The target is the N-terminal domain of an Mrr-like restriction system protein from Rhodobacterales: MIYREDQIRIEALIELSNSKSGTLTTTQLIELLEDRLAPNGKDAKIVDGRSDTYFSQKVRNLVSHRDQGLGLANQGLAIYNSEDESWTITEKGRNSIST

The starting binder is a 119-residue nanobody: QVQLVESGGGLVQAGGSLRLSCAASGITSGIIYMGWYRQAPGKERELVAGIFVNIGLTYYADSVKGRFTISRDNAKNTVYLQMNSLKPEDTAVYYCAALRYGYPLEEYWGQGTQVTVSS

Computed backbone of the complex, before any changes:
Amino acid sequence: MIYREDQIRIEALIELSNSKSGTLTTTQLIELLEDRLAPNGKDAKIVDGRSDTYFSQKVRNLVSHRDQGLGLANQGLAIYNSEDESWTITEKGRNSIST
Amino acid sequence: QVQLVESGGGLVQAGGSLRLSCAASGITSGIIYMGWYRQAPGKERELVAGIFVNIGLTYYADSVKGRFTISRDNAKNTVYLQMNSLKPEDTAVYYCAALRYGYPLEEYWGQGTQVTVSS
């Protein structure tokens, strides 16, 4: 499955909301999303000159794009801590995906 | 299953307005996000506007900000895209999408409606 960044952003909010603390490192988030979403095709390929897949790069791009547009930090849906490379969901973030 | 039906597309002069509608039917409980996307010939599909339905948070692409407005009716089964000050660059097929809560998310698309803006 090929995933768009906007899909991955919302899937990430779901993982954060389901976690015990509401906090996951980027590495933990990648592991959980790869396991659950089982990306294949181009998303499963290793990026040239890197150890990451194209899918894992899209998850890392949530960090690079966090302060613009639909970025999780820009929209107040999650807070990124650069010291431990982690995301923490906000109450607004939990409410955005609640049913 | 969710079905999405777009309407409201058509031919309009530059500077004009159109209002697109997307009616959702079927099992619509659990829809958390709805968005409008567009695709011009030879281009990739791009997000135009979106709304998180529970909190009312809206998003607009920079190219449409200030001209387009996404809204949702009180029944929560229909979203609209009000498109004002239309430009030839807005010419595209416009698609509605909905993300319904699931693990993974369930994604649904409409058939698309053509918008053509003449100069």

The site is mostly helical. The target's Ile10 and Ile14 offer a hydrophobic surface among the polar Arg4, Asp6, Gln7 and Glu11, with Arg36 and Leu37 nearby. The nanobody's CDR3 covers much of this area, while CDR2 lies against the target's Leu70, Gln75, Leu77 and the stretch from Lys92 to Ser98. Numbering runs sequentially along each chain, with no antibody scheme. All structures and outcomes here are model predictions, and nothing was measured.

Each step mutates the working design, meaning the best nanobody so far. The residues being replaced are always the nanobody's, and those they touch are the target's.

The first step puts leucine in place of Ile32, phenylalanine in place of Pro104 and phenylalanine in place of Leu105. Ile32 rests on Ile97 and Pro104 on Leu37, while Leu105 contacts Ile10, Glu11 and Ile14 and makes a backbone hydrogen bond to Glu11. The combination is predicted to be severely damaging, and the model cannot place the nanobody reliably. Two new rings may crowd CDR3, though no single mutation can be blamed.

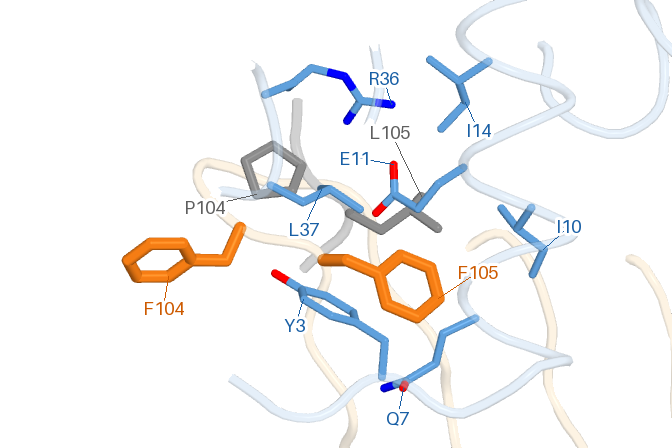
Phenylalanine at 104 and 105 (old side chains gray, new ones orange) near the target's Ile10, Glu11, Ile14 and Leu37 (blue). These views use one predicted model apiece and draw its polar contacts as dashes; the discussion ignores those that don't recur across predictions.

Next come tryptophan in place of Asn54, glutamate in place of Leu57 and alanine in place of Pro104. Asn54 hydrogen-bonds to Ser98 and the Asn95 backbone, Leu57 lies against Gln75, Leu77 and Lys92, and Pro104 meets Leu37. Predicted affinity decreases sharply. Trp54 reaches Ser98 and Thr99, and Glu57 forms a salt bridge with Lys92, but these positions give up Asn95, Gln75 and Leu77, and Ala104 has no steady partner. The new contacts apparently cannot repay the losses.

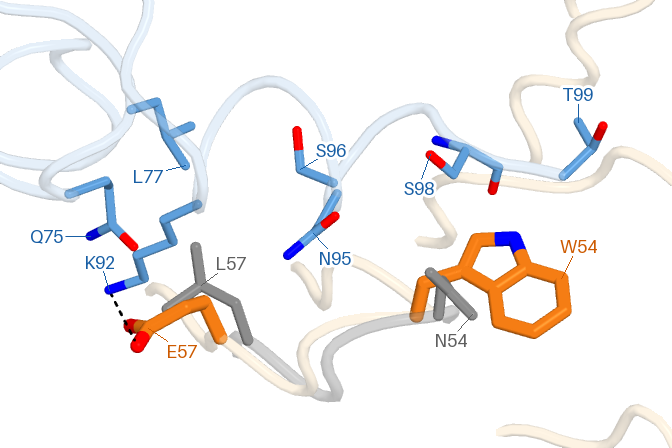
Tryptophan at 54 and glutamate at 57, with the target's Leu77, Lys92, Asn95, Ser98 and Thr99.

The third step tries valine in place of Gly102, a CDR3 residue that only grazes Ile14. Predicted binding is greatly reduced. Valine finds no lasting contact, and several others slip, including the bond from the binder's Asn54 to Ser98. The loop may change shape, but the local contacts do not explain so large an effect.

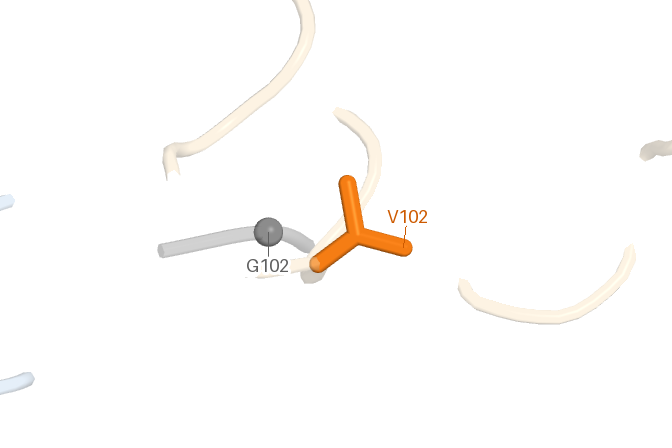
Valine in place of Gly102, with no target residue near enough to draw.

Back in CDR2, tryptophan goes in place of Leu57, the residue spanning Gln75, Leu77 and Lys92. The nanobody is much less likely to bind, by the model. Trp57 hydrogen-bonds to Gln75 and keeps Lys92 but misses Leu77, and the binder's Asn54 trades both its hydrogen bonds for one to the Ser98 backbone. The large ring probably displaces the loop.

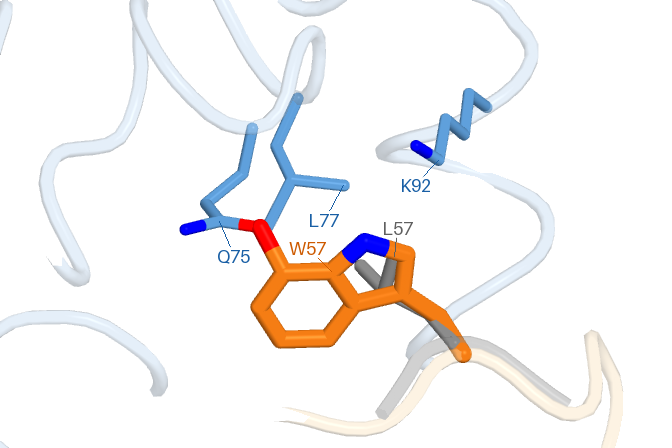
Tryptophan in place of Leu57, beside the target's Gln75, Leu77 and Lys92.

Step five is arginine in place of Tyr59, which lies over Gly69 and Leu70. This is predicted to be tolerated, with no clear gain, so tyrosine stays. Arg59 still leans on Leu70 and hydrogen-bonds to its backbone and to Gln75. It also approaches the target's Arg9, and repulsion between the two positive charges may cancel the benefit.

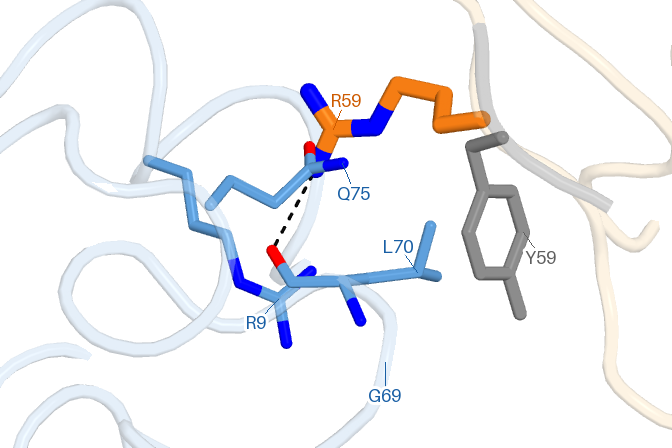
Arginine in place of Tyr59, with the target's Arg9, Gly69, Leu70 and Gln75.

Then comes glutamine in place of Ile55, a CDR2 residue nestled against Lys92, Asn95 and Ser96. Predicted affinity decreases. Gln55 keeps only Asn95, and the binder's Phe52 and Leu57 both lose Leu77. Even polar target residues have carbon atoms to pack against, and a compact hydrophobic side chain seems to cover them better.

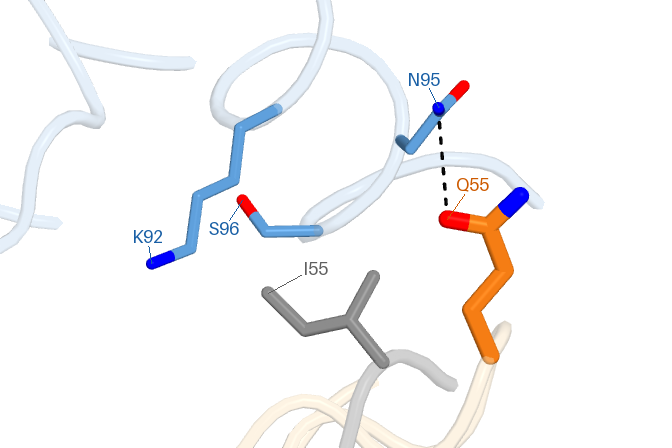
Glutamine in place of Ile55, next to the target's Lys92, Asn95 and Ser96.

Step seven puts arginine in place of Ile55, facing the same three residues. The model predicts heavy damage. Again only the Asn95 contact survives at this position. Arginine seems to share glutamine's poor fit, and a positive charge near the target's Lys92 may add to the cost.

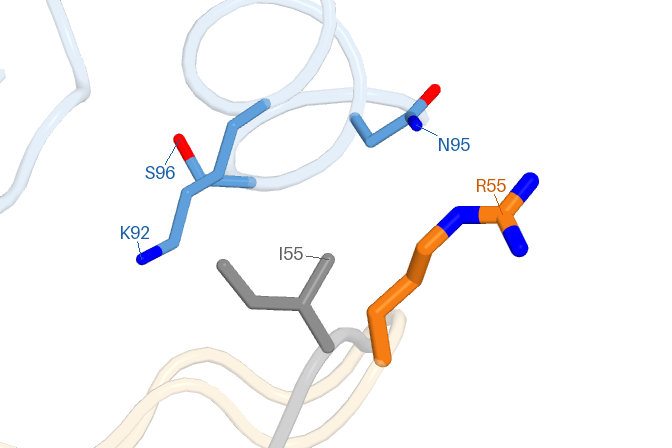
Arginine in place of Ile55, next to the target's Lys92, Asn95 and Ser96.

The eighth step combines tyrosine in place of Phe52, valine in place of Leu57 and glutamine in place of Leu105. Phe52 touches Ile10, Leu77 and Ser96, Leu57 also meets Leu77, and Leu105 covers Ile10 and Ile14. Predicted binding is drastically reduced, with no dependable arrangement of the complex. A shorter residue at 57 or a polar one at 105 could spoil hydrophobic packing, but this step cannot separate the three effects.

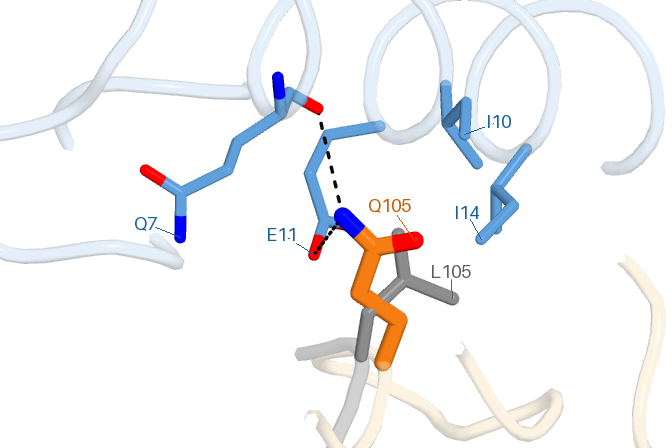
Glutamine in place of Leu105, near the target's Gln7, Ile10, Glu11 and Ile14.

Step nine brings leucine in place of Asn54, aspartate in place of Ile55 and tryptophan in place of Leu105. The first two hold the target between Lys92 and Ser98, and the third sits on the Ile10 helix. This variant is far less likely to bind, by the model, and its position is uncertain. It removes a hydrogen-bonding side chain, charges a packing position and enlarges another, any of which might matter.

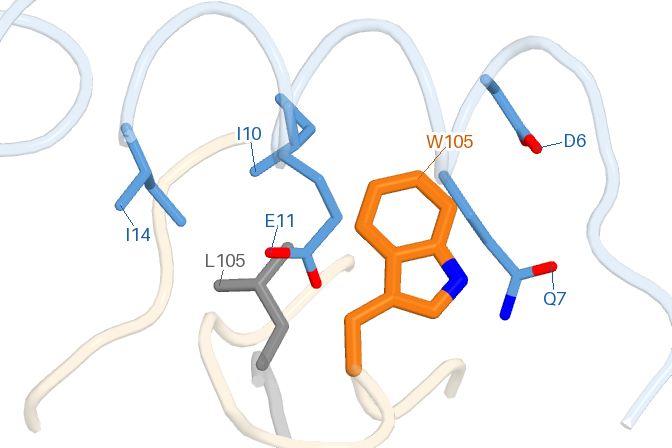
Tryptophan in place of Leu105, near the target's Asp6, Gln7, Ile10, Glu11 and Ile14.

Step ten takes tyrosine in place of Phe52 alone, where the ring meets Ile10, Leu77 and Ser96. The mutation is predicted to be advantageous and enters the working design. Tyr52 keeps the same three partners, so the contacts do not reveal what the hydroxyl adds. The result does suggest that step eight's trouble involved its other mutations.

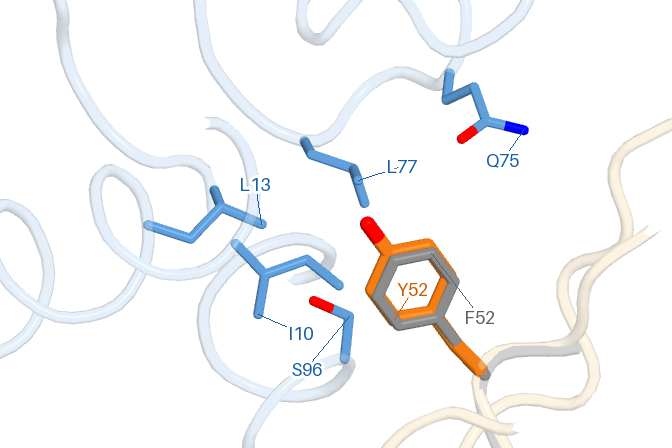
Tyrosine in place of Phe52, among the target's Ile10, Leu13, Gln75, Leu77 and Ser96.

With Tyr52 on board, the next mutation is aspartate in place of Leu57, which packs against Gln75, Leu77 and Lys92. Predicted binding is reduced. Asp57 makes a salt bridge with Lys92 and nothing else. Like glutamate and tryptophan here, it loses Leu77, which suggests that leucine's hydrophobic fit is worth more than an exposed ion pair.

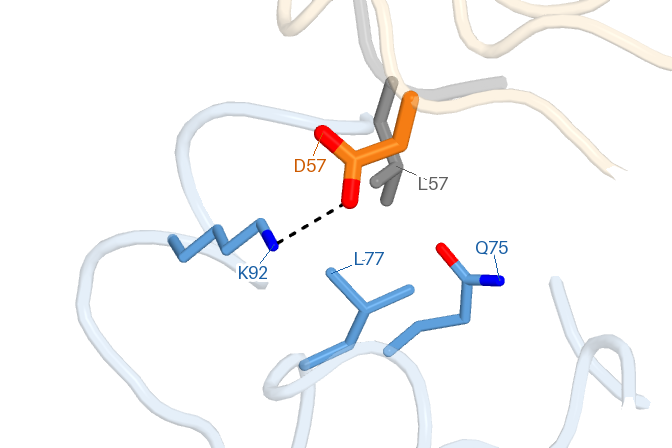
Aspartate in place of Leu57, beside the target's Gln75, Leu77 and Lys92.

In CDR1, step twelve puts tyrosine in place of Ile32, whose partner is Ile97. Predicted affinity decreases steeply, and no convincing complex emerges. With no structure to trust, the reason is a guess, but there may be too little room for a ring.

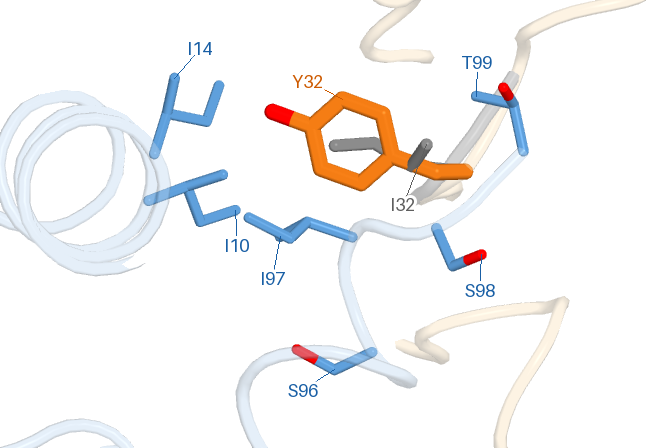
Tyrosine in place of Ile32, overlaid on the earlier design's pose near the target's Ile10, Ile14 and Ser96 to Thr99.

Step thirteen is valine in place of Tyr52, the ring touching Ile10, Leu77 and Ser96. This is predicted to be damaging. Val52 reaches only Ser96, while the binder's Leu47 loses Leu70 and its Leu57 loses Leu77 and Lys92. An aromatic ring probably both spans the gap and helps seat its neighbours.

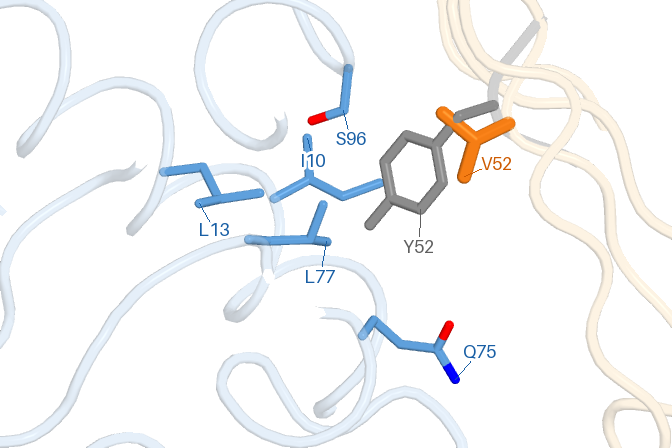
Valine in place of Tyr52, among the target's Ile10, Leu13, Gln75, Leu77 and Ser96.

Step fourteen changes all three CDRs, with asparagine in place of Gly30, isoleucine in place of Tyr59 and leucine in place of Tyr101. Gly30 hardly reaches Thr99, Tyr59 covers Gly69 and Leu70, and Tyr101 contacts Ile14 and Thr99. Predicted binding is improved, and all three are carried forward. Asn30 now rests on Thr99 and Ile59 on Leu70 and Gln75, while Leu101 makes only glancing contacts. The framework also engages, with the binder's Leu47 meeting Asp6 and its Asp62 hydrogen-bonding to the Gly69 backbone. The nanobody may sit more snugly, though the credit belongs to the set.

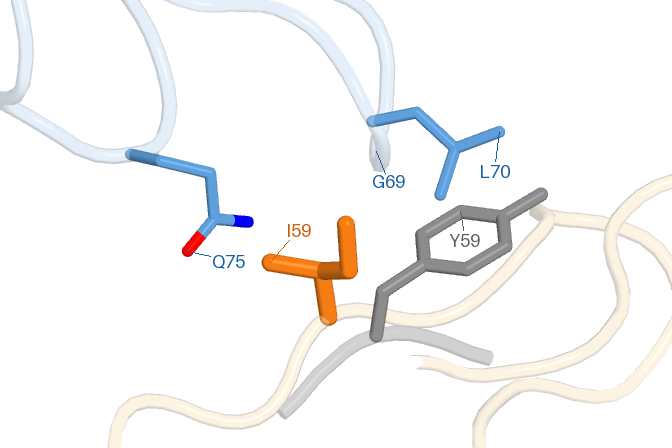
Isoleucine in place of Tyr59, with the target's Gly69, Leu70 and Gln75.

Next is phenylalanine in place of Tyr33, a CDR1 ring lying on Ile10. Predicted affinity increases, so the working design takes Phe33. The Ile10 contact remains, and the binder's Leu101 settles onto Ile14, although its Leu99 lets go of Ile10. The hydroxyl had no hydrogen bond to the target, so removing it plausibly suits this hydrophobic spot.

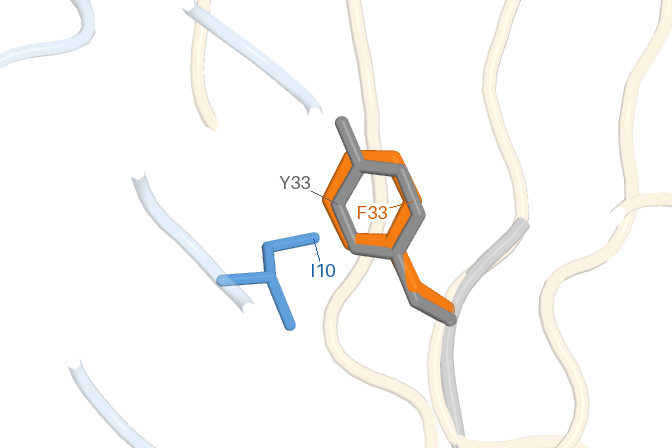
Phenylalanine in place of Tyr33, against the target's Ile10.

Step sixteen tries histidine in place of Pro104, which by now only brushes Glu11, Arg36 and Leu37. Predicted binding is essentially unchanged, and proline is retained. His104 has no stable partner, and the binder's Leu101 loses Ile14 and Thr99 at little apparent cost. Position 104 looks peripheral in this design.

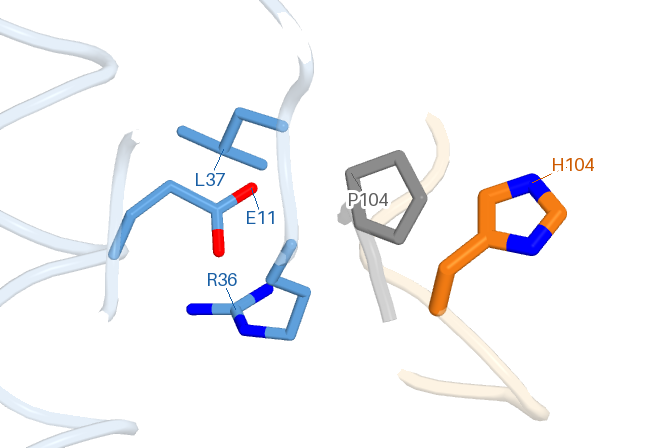
Histidine in place of Pro104, near the target's Glu11, Arg36 and Leu37.

Then glutamine goes in place of Glu107, which forms a salt bridge with Arg4, touches Gln7 and sits near the like-charged Asp6. The swap is predicted to be tolerated without a clear benefit, and is not adopted. Gln107 hydrogen-bonds to Arg4 and keeps Gln7. Losing the charge probably removes attraction and repulsion in similar measure.

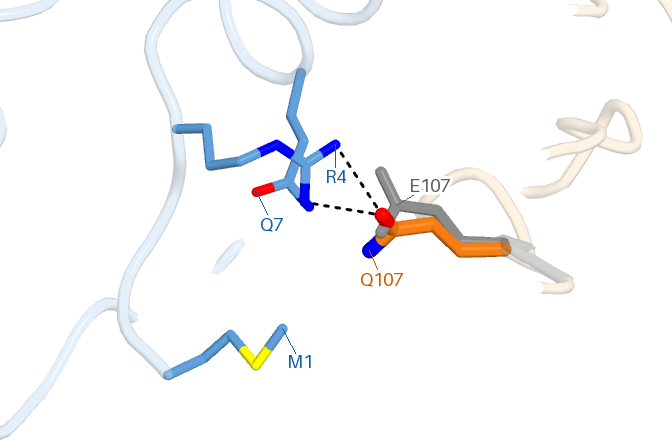
Glutamine in place of Glu107, with the target's Met1, Arg4 and Gln7.

Step eighteen has leucine in place of Asn30, lysine in place of Ile32 and phenylalanine in place of Ile55. The old residues touch Thr99, Ile97 and the Lys92, Asn95 and Ser96 patch, respectively. The model predicts a large drop in binding and gives no reliable placement. Positions 32 and 55 have each proved sensitive alone, making them the likelier causes.

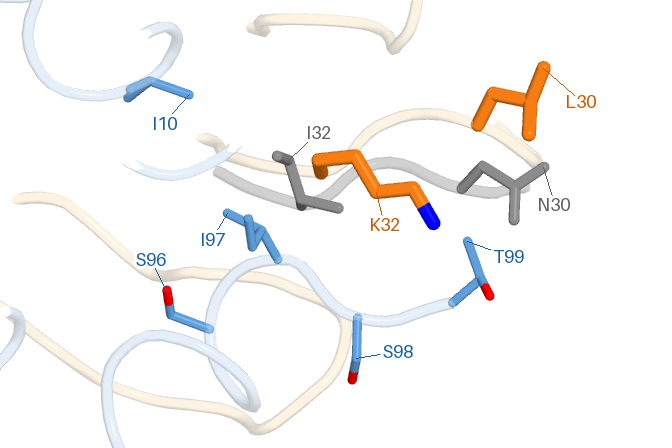
Lysine at 32 and leucine at 30, near the target's Ile10 and Ser96 to Thr99.

Step nineteen introduces tryptophan in place of Gly102, glycine in place of Tyr103 and glutamine in place of Glu107. Gly102 skims Ile14, Tyr103 lies on Ile14 and Arg36, and Glu107 pairs with Arg4. Predicted binding is about the same, and the working design stands. Neither Trp102 nor Gly103 holds a steady contact, Gln107 bonds to Arg4, and the binder's Leu105 loses its backbone bond to Glu11. Tyr103 thus seems dispensable in this setting. The new glycine might supply flexibility that the Val102 variant lacked, but the contacts do not settle that.

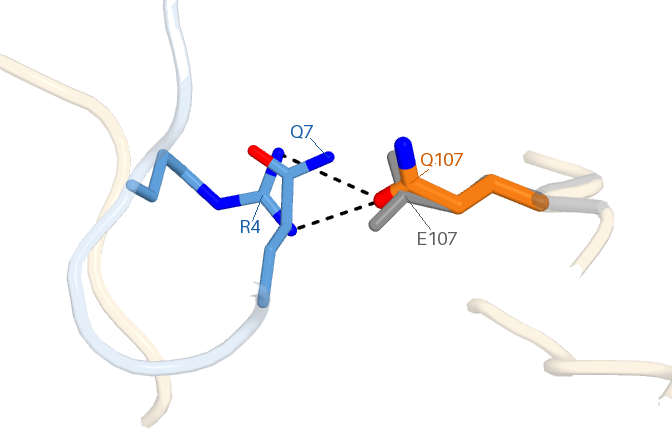
Glutamine in place of Glu107, with the target's Arg4 and Gln7.

The best design overall comes from step fifteen and carries Asn30, Phe33, Tyr52, Ile59 and Leu101. The model is confident of its interface and rates it far more likely to bind than the starting nanobody.

Its sequence is: QVQLVESGGGLVQAGGSLRLSCAASGITSNIIFMGWYRQAPGKERELVAGIYVNIGLTIYADSVKGRFTISRDNAKNTVYLQMNSLKPEDTAVYYCAALRLGYPLEEYWGQGTQVTVSS

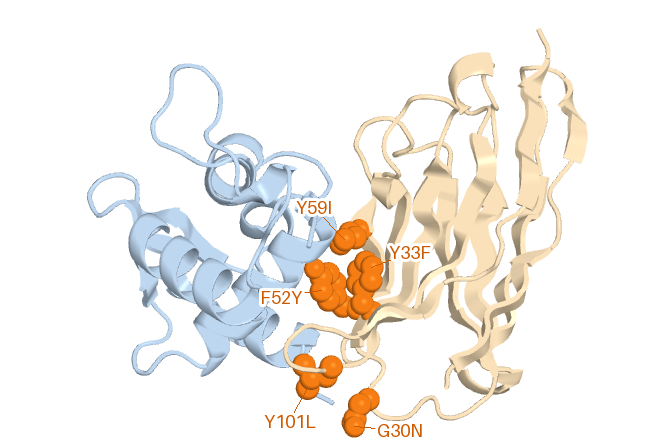
The final complex, with the target in pale blue, the nanobody in pale orange and its changed side chains as orange spheres.

For this target, the predictions favor well-fitted hydrophobic packing over added charge or bulk. The target's Ile10 is central, covered by the binder's Phe33, Tyr52 and Leu105. Position 52 does best with a ring, preferably tyrosine, which in the final complex also touches Leu13, Leu77 and Ser96, while position 33 prefers phenylalanine to tyrosine. The model also favors keeping medium-sized aliphatic side chains, with Ile32 on the target's Ile97, Ile55 on its Lys92 helix and Leu57 on its Leu77. Leu105 and the hydrogen-bonding Asn54 look worth keeping too, though they were changed only in combinations, and Asn30, Ile59 and Leu101 are supported only as a group.

The binder's positions 59, 104 and 107 appear more forgiving. The predictions argue against rings at 32 or 57, long polar side chains at 55, valine at 52 or 102, and giving up the packing at 57 for a salt bridge to the target's Lys92.